The target is an archaeal acylphosphatase.

Target sequence: MKRAEIRVFGDVQGVFYRSFVETRARMNNIVGWVKNESDGSVSIVAEGEDADAERFVKAIQVRDGTRHVERTQVIWSEASGAFSDFKRLH

Starting minibinder: MNKYYVRLVKKKIEQVLSIMAKDLGMTKEQVKEAAKDLESPRAEVMRRLIHVGVAGDEEDKEQFKKYLKEMSSKLSDEDRKTLEKIRKKVFAL

Every structure and binding outcome here comes from prediction, and none has been measured.

The first step, Y5V/R48Q/E59I, is far inferior to the starting design by the score. In the starting binder, Y5 lies against the target's T23, R26 and M27, R48 rests on its F16 and T66, and E59 forms a salt bridge with its R18. The mutations shrink one side chain and remove two charges, and the variant cannot be placed confidently on the target. Any of the three could be responsible. The starting design remains the current lead.

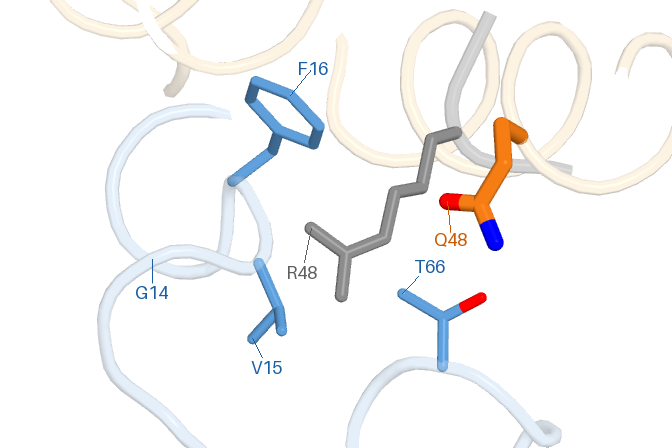
R48Q, laid onto the earlier pose near target G14, V15, F16 and T66, with the old side chain gray, the new one orange and target residues blue. Each close-up shows one of several predicted models, with close polar atoms joined by dashes; some don't hold up in repeat predictions, and the text doesn't count them.

Next comes L38E/A55E, which the score rates far superior. On binder helix 3, A55 touches only target S19, whereas the longer glutamate also reaches F20 and pairs with the positive charge of R67. Loop position 38 just grazes target G65 before and after. Elsewhere, binder H51 gains a hydrogen bond to target D64, and binder E59 loses its bridge to R18. The new charge pair is the likelier source of the gain, though the mutations are not separated. This variant becomes the current lead.

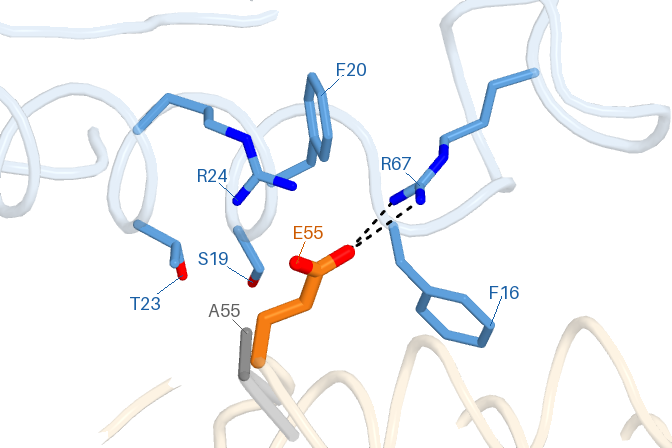
A55E with target F16, S19, F20, T23, R24 and R67.

K10E/F64L is superior to that lead by the score and is carried forward. Binder position 10, on helix 1, makes no lasting target contact with either charge. On helix 4, F64 packs against target F16, which the smaller leucine hardly reaches, and binder H51 gives up its bond to target D64. These contacts do not explain the improvement.

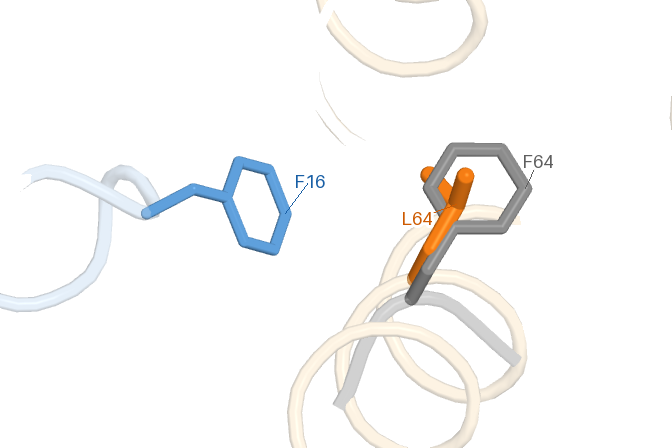
F64L beside target F16.

With E38K/E55A, the design is inferior by the score, and the current lead stays. Binder position 38 lies against target G65 as either glutamate or lysine. In the lead, E55 touches target S19, F20 and T23 and bridges to both R24 and R67, while alanine keeps only S19. New packing of binder H51 on target F16 evidently does not compensate. This supports the value of an acid between the two arginines, although the charge reversal at 38 may contribute.

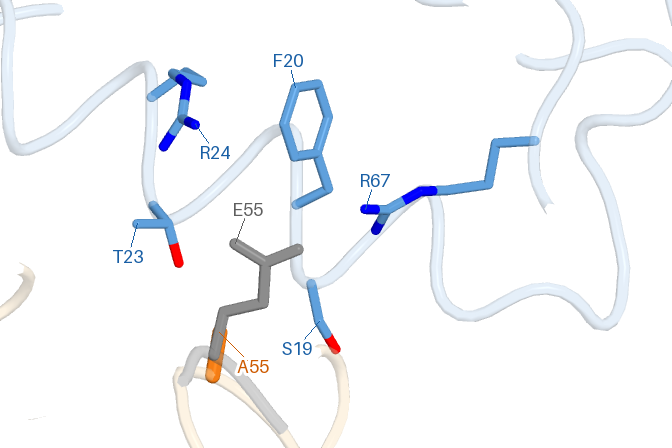
E55A with target S19, F20, T23, R24 and R67.

The step M1F/Y5M/V52I proves far inferior by the score. In the lead, M1 hydrogen-bonds through the backbone to target D52 and leans on R55, Y5 covers target R26 and M27, and V52 sits on target F16. No reliable pose emerges for the variant, so it is dropped. All three replacements are hydrophobic, which suggests that shape matters at one or more of these sites.

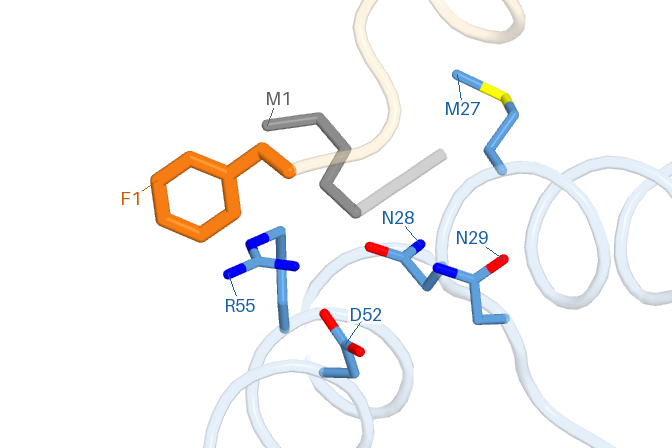
M1F, laid onto the earlier pose near target M27, N28, N29, D52 and R55.

By the score, E14D/E44N also falls far below the current lead. Binder E14, on helix 1, has no steady target contact, while E44, on helix 3, hydrogen-bonds to target T66. The variant's position on the target is uncertain. Asparagine is shorter and uncharged and may fail to keep that bond, but aspartate is also a poorer helix former than glutamate, so a folding effect at 14 is possible.

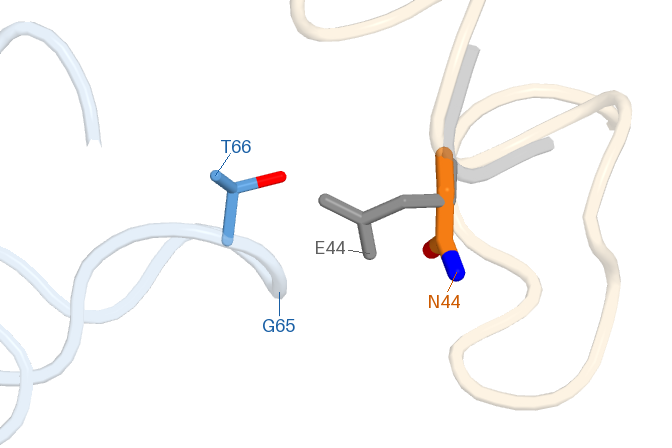
E44N, laid onto the earlier pose near target G65 and T66.

E44P/R47K gives a design that is far inferior by the score. Binder E44 and R47 both hydrogen-bond to target T66 in the lead, and R47 also packs on G65. Proline has no side-chain group for such a bond and can distort a helix, while lysine keeps arginine's charge without its broad, multi-donor tip. The hold on this target loop may therefore suffer twice. The prediction settles on no convincing complex, and the lead is unchanged.

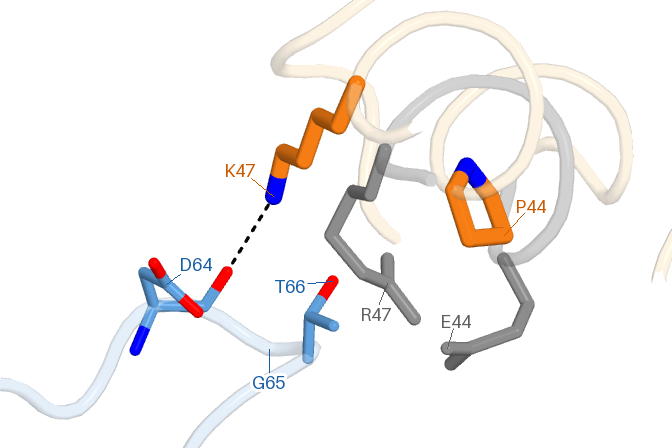
R47K and E44P with target D64, G65 and T66.

The score ranks M1L/E55L far inferior to the current lead. Binder M1 ordinarily meets target D52 and R55, and E55 bridges to target R24 and R67. Leucine could in principle preserve a backbone bond at position 1 and some packing at 55, but it cannot pair with an arginine. The lost charge is a plausible cause, though without a trustworthy pose the new contacts are unknown.

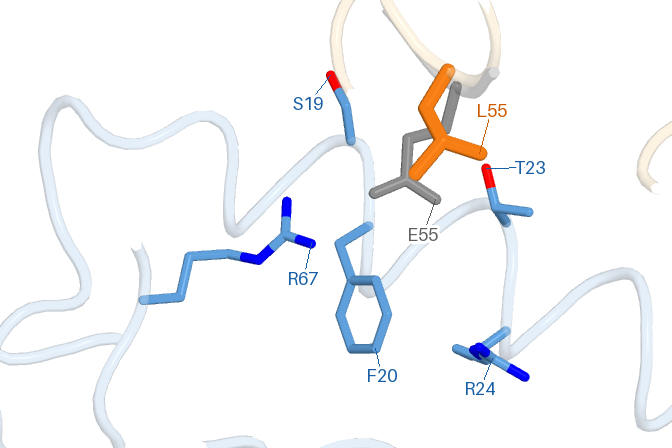
E55L with target S19, F20, T23, R24 and R67.

V52L/D60N is far inferior by the score and is not kept. Binder V52 and D60, on helices 3 and 4, both touch target F16, and D60 also hydrogen-bonds to S19 and forms a salt bridge with R88. The variant has no dependable placement. Asparagine nearly matches aspartate in shape, so any harm at 60 probably comes from losing the acid, while the larger leucine might crowd F16.

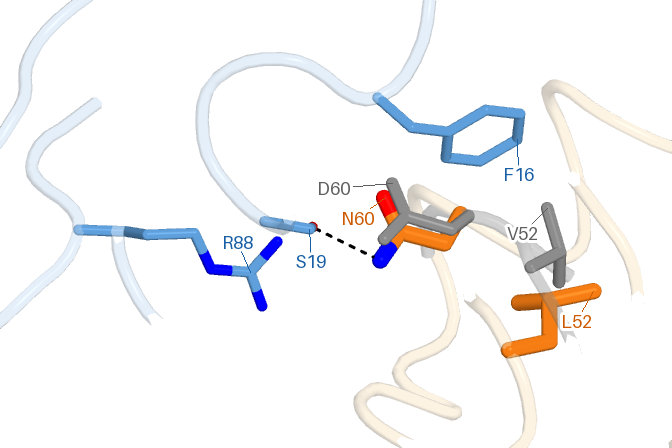
D60N and V52L with target F16, S19 and R88.

For E44N/E55I, the result is far inferior by the score, and the lead holds. Binder N44 loses the hydrogen bond to target T66 and only brushes G65. Binder I55 keeps target T23 but neither salt bridge. The changes spread: binder V9 leaves target T23 and M27, and binder H51 trades T66 for F16, S19 and F20. The two acids may thus help set how the whole binder sits.

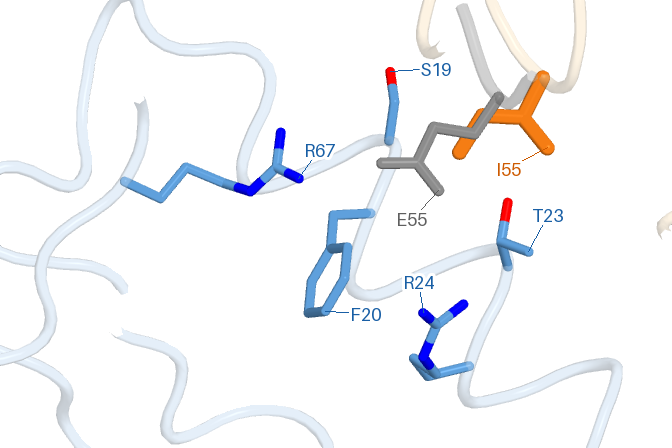
E55I with target S19, F20, T23, R24 and R67.

V9I/I13Y/L83F is superior by the score and becomes the current lead. On binder helix 1, I9 meets the same target T23 and M27 as valine, with an extra carbon that may fill the space better. Positions 13 and 83, the latter on helix 5, have no steady target contact before or after. Elsewhere, binder R48 and H51 gain hydrogen bonds to the target backbone at G14 and F16, respectively, and E44 now packs on T66. H51 leaves T66, and E55 loses target F20 and R67 while keeping R24. A small reseating may explain the gain, but no single mutation can be credited.

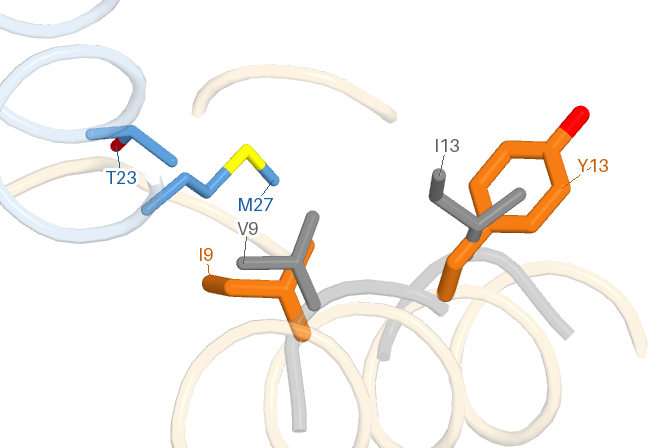
V9I and I13Y with target T23 and M27.

Against this lead, Y5Q/E55Q/D60M is far inferior by the score. Binder Y5 packs on target T23, R26 and M27, E55 bonds to target T23 and R24, and D60 to target S19 and R88. The mutations remove an aromatic ring and two negative charges, and no confident complex is found. Glutamine could still hydrogen-bond at 55, but neither it nor methionine can form a salt bridge. The variant is set aside.

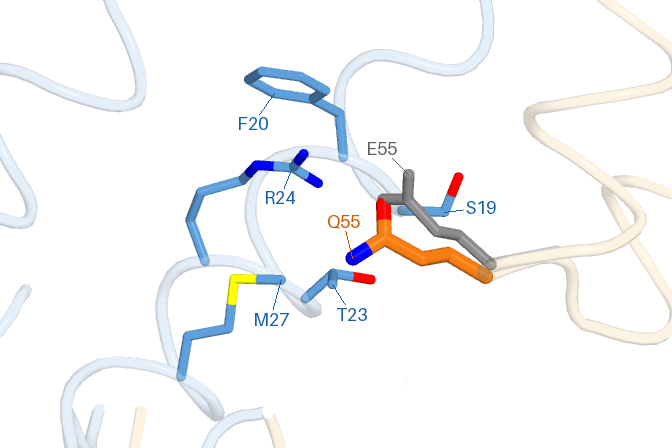
E55Q, laid onto the earlier pose near target S19, F20, T23, R24 and M27.

E55D/D60W likewise scores as far inferior, leaving the lead in place. Aspartate keeps the charge at binder position 55 but may be too short to reach target T23 and R24 as glutamate does. Tryptophan puts a bulky ring where the small D60 meets target F16, S19 and R88. The pose is unresolved, and the change at 60 is drastic enough that this step says little about aspartate at 55.

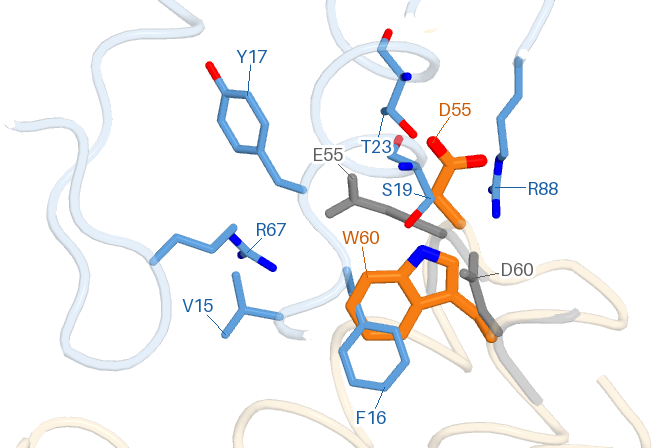
D60W and E55D, laid onto the earlier pose near target V15, F16, Y17, S19, T23, R67 and R88.

The score places E44K/D57S/D60L far beneath the current lead. Lysine reverses the charge of binder E44, which bonds to target T66. Binder D57, in a loop, and D60 both bridge to target R88, and neither serine nor leucine can do so. Removing D57 might ease repulsion from the nearby target E22, but any such relief appears outweighed, and the variant finds no reliable position.

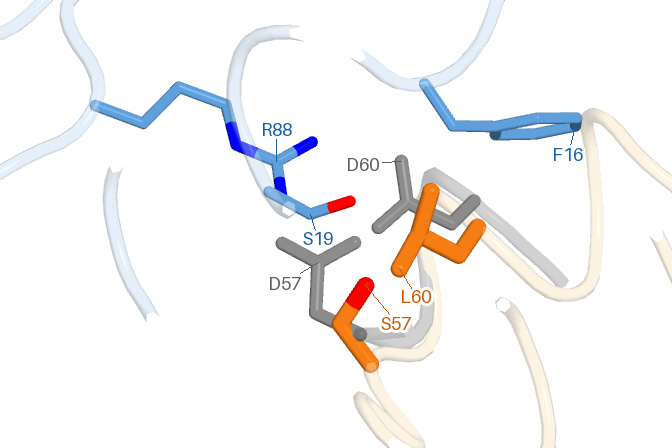
D60L and D57S, laid onto the earlier pose near target F16, S19 and R88.

R48W/D57S is far inferior by the score and is discarded. Binder R48 lies along target F16 and T66 and donates a hydrogen bond to the G14 backbone. Tryptophan offers packing surface but lacks arginine's flexible reach, and serine at 57 again forfeits a bridge to target R88. Either change could account for the absence of a credible pose.

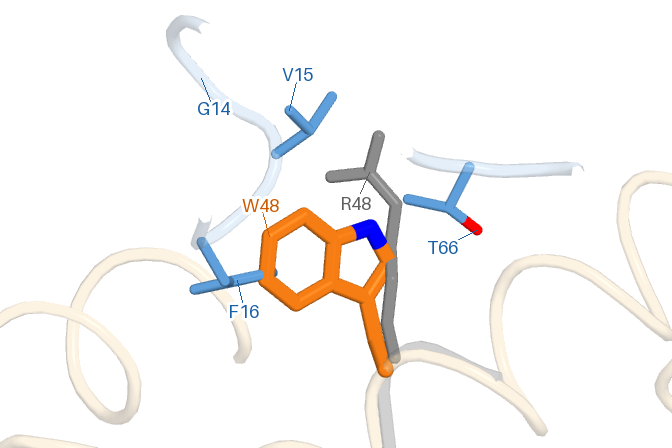
R48W, laid onto the earlier pose near target G14, V15, F16 and T66.

With E44P/H51S, the design again comes out far inferior by the score, and the lead is retained. Binder H51 packs against target F16, F20 and R67 and hydrogen-bonds to S19, R67 and the F16 backbone. Serine is probably too small to span these partners. Proline also removes binder E44's bond to target T66, so the failure to obtain a confident pose cannot be assigned to H51S alone.

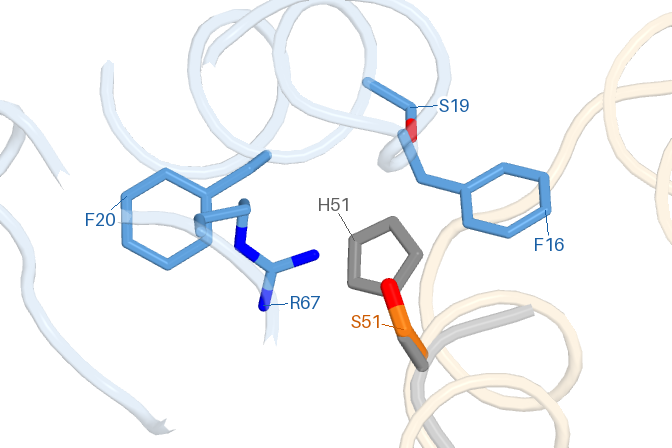
H51S, laid onto the earlier pose near target F16, S19, F20 and R67.

E38N/R48N/E59K is far inferior to the current lead by the score. Binder N38 still touches target G65, but N48 keeps only F16, losing T66 and the G14 backbone bond. In this lead, binder E59 bridges to target R18 and R88. Lysine, presumably repelled by them, merely skims H90. Binder R47 shifts its backbone hydrogen bond from target G65 to D64, while E44 and H51 lose their bonds to target T66 and the F16 backbone. Shortening 48 and reversing the charge at 59 may both loosen the interface.

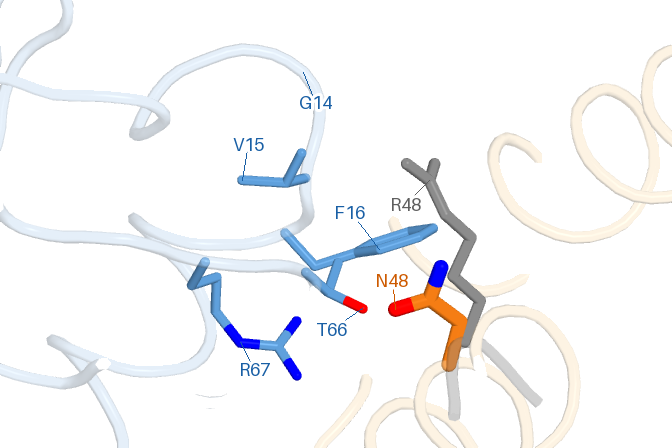
R48N with target G14, V15, F16, T66 and R67.

The best design overall is therefore the lead set by V9I/I13Y/L83F, which also carries L38E/A55E and K10E/F64L. It is far superior to the start by the score, and its interface is predicted with confidence.

Final minibinder: MNKYYVRLIEKKYEQVLSIMAKDLGMTKEQVKEAAKDEESPRAEVMRRLIHVGVEGDEEDKEQLKKYLKEMSSKLSDEDRKTFEKIRKKVFAL

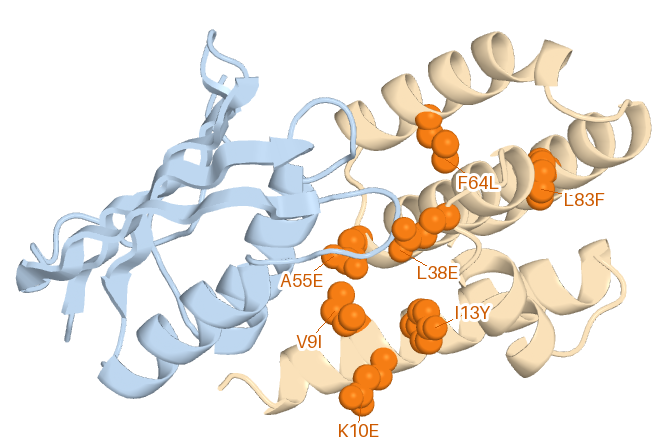
The whole final complex, with the target pale blue, the binder pale orange and the side chains that differ from the start as orange spheres.

For this target, the predictions favor acidic side chains facing its arginines. On the binder, these are glutamate at 55 for target R24 and T23, glutamate at 59 for R18 and R88, and aspartates at 57 and 60 for R88. Around target F16 and the G65 to R67 loop, they favor binder helix 3 residues that combine packing with hydrogen bonding, namely E44, R47, R48 and H51, with a compact V52 against F16. The target's T23, R26 and M27 patch suits an aromatic binder Y5 with aliphatic V6 and I9, while binder M1 and N2 add backbone hydrogen bonds at the edge.

The predictions argue against neutralizing or reversing these acids, shortening the polar contacts on helix 3, introducing proline there, or forcing bulky rings into positions 48 and 60. Because every step changes several residues together, these preferences are inferences from combinations, and each remains to be tested alone.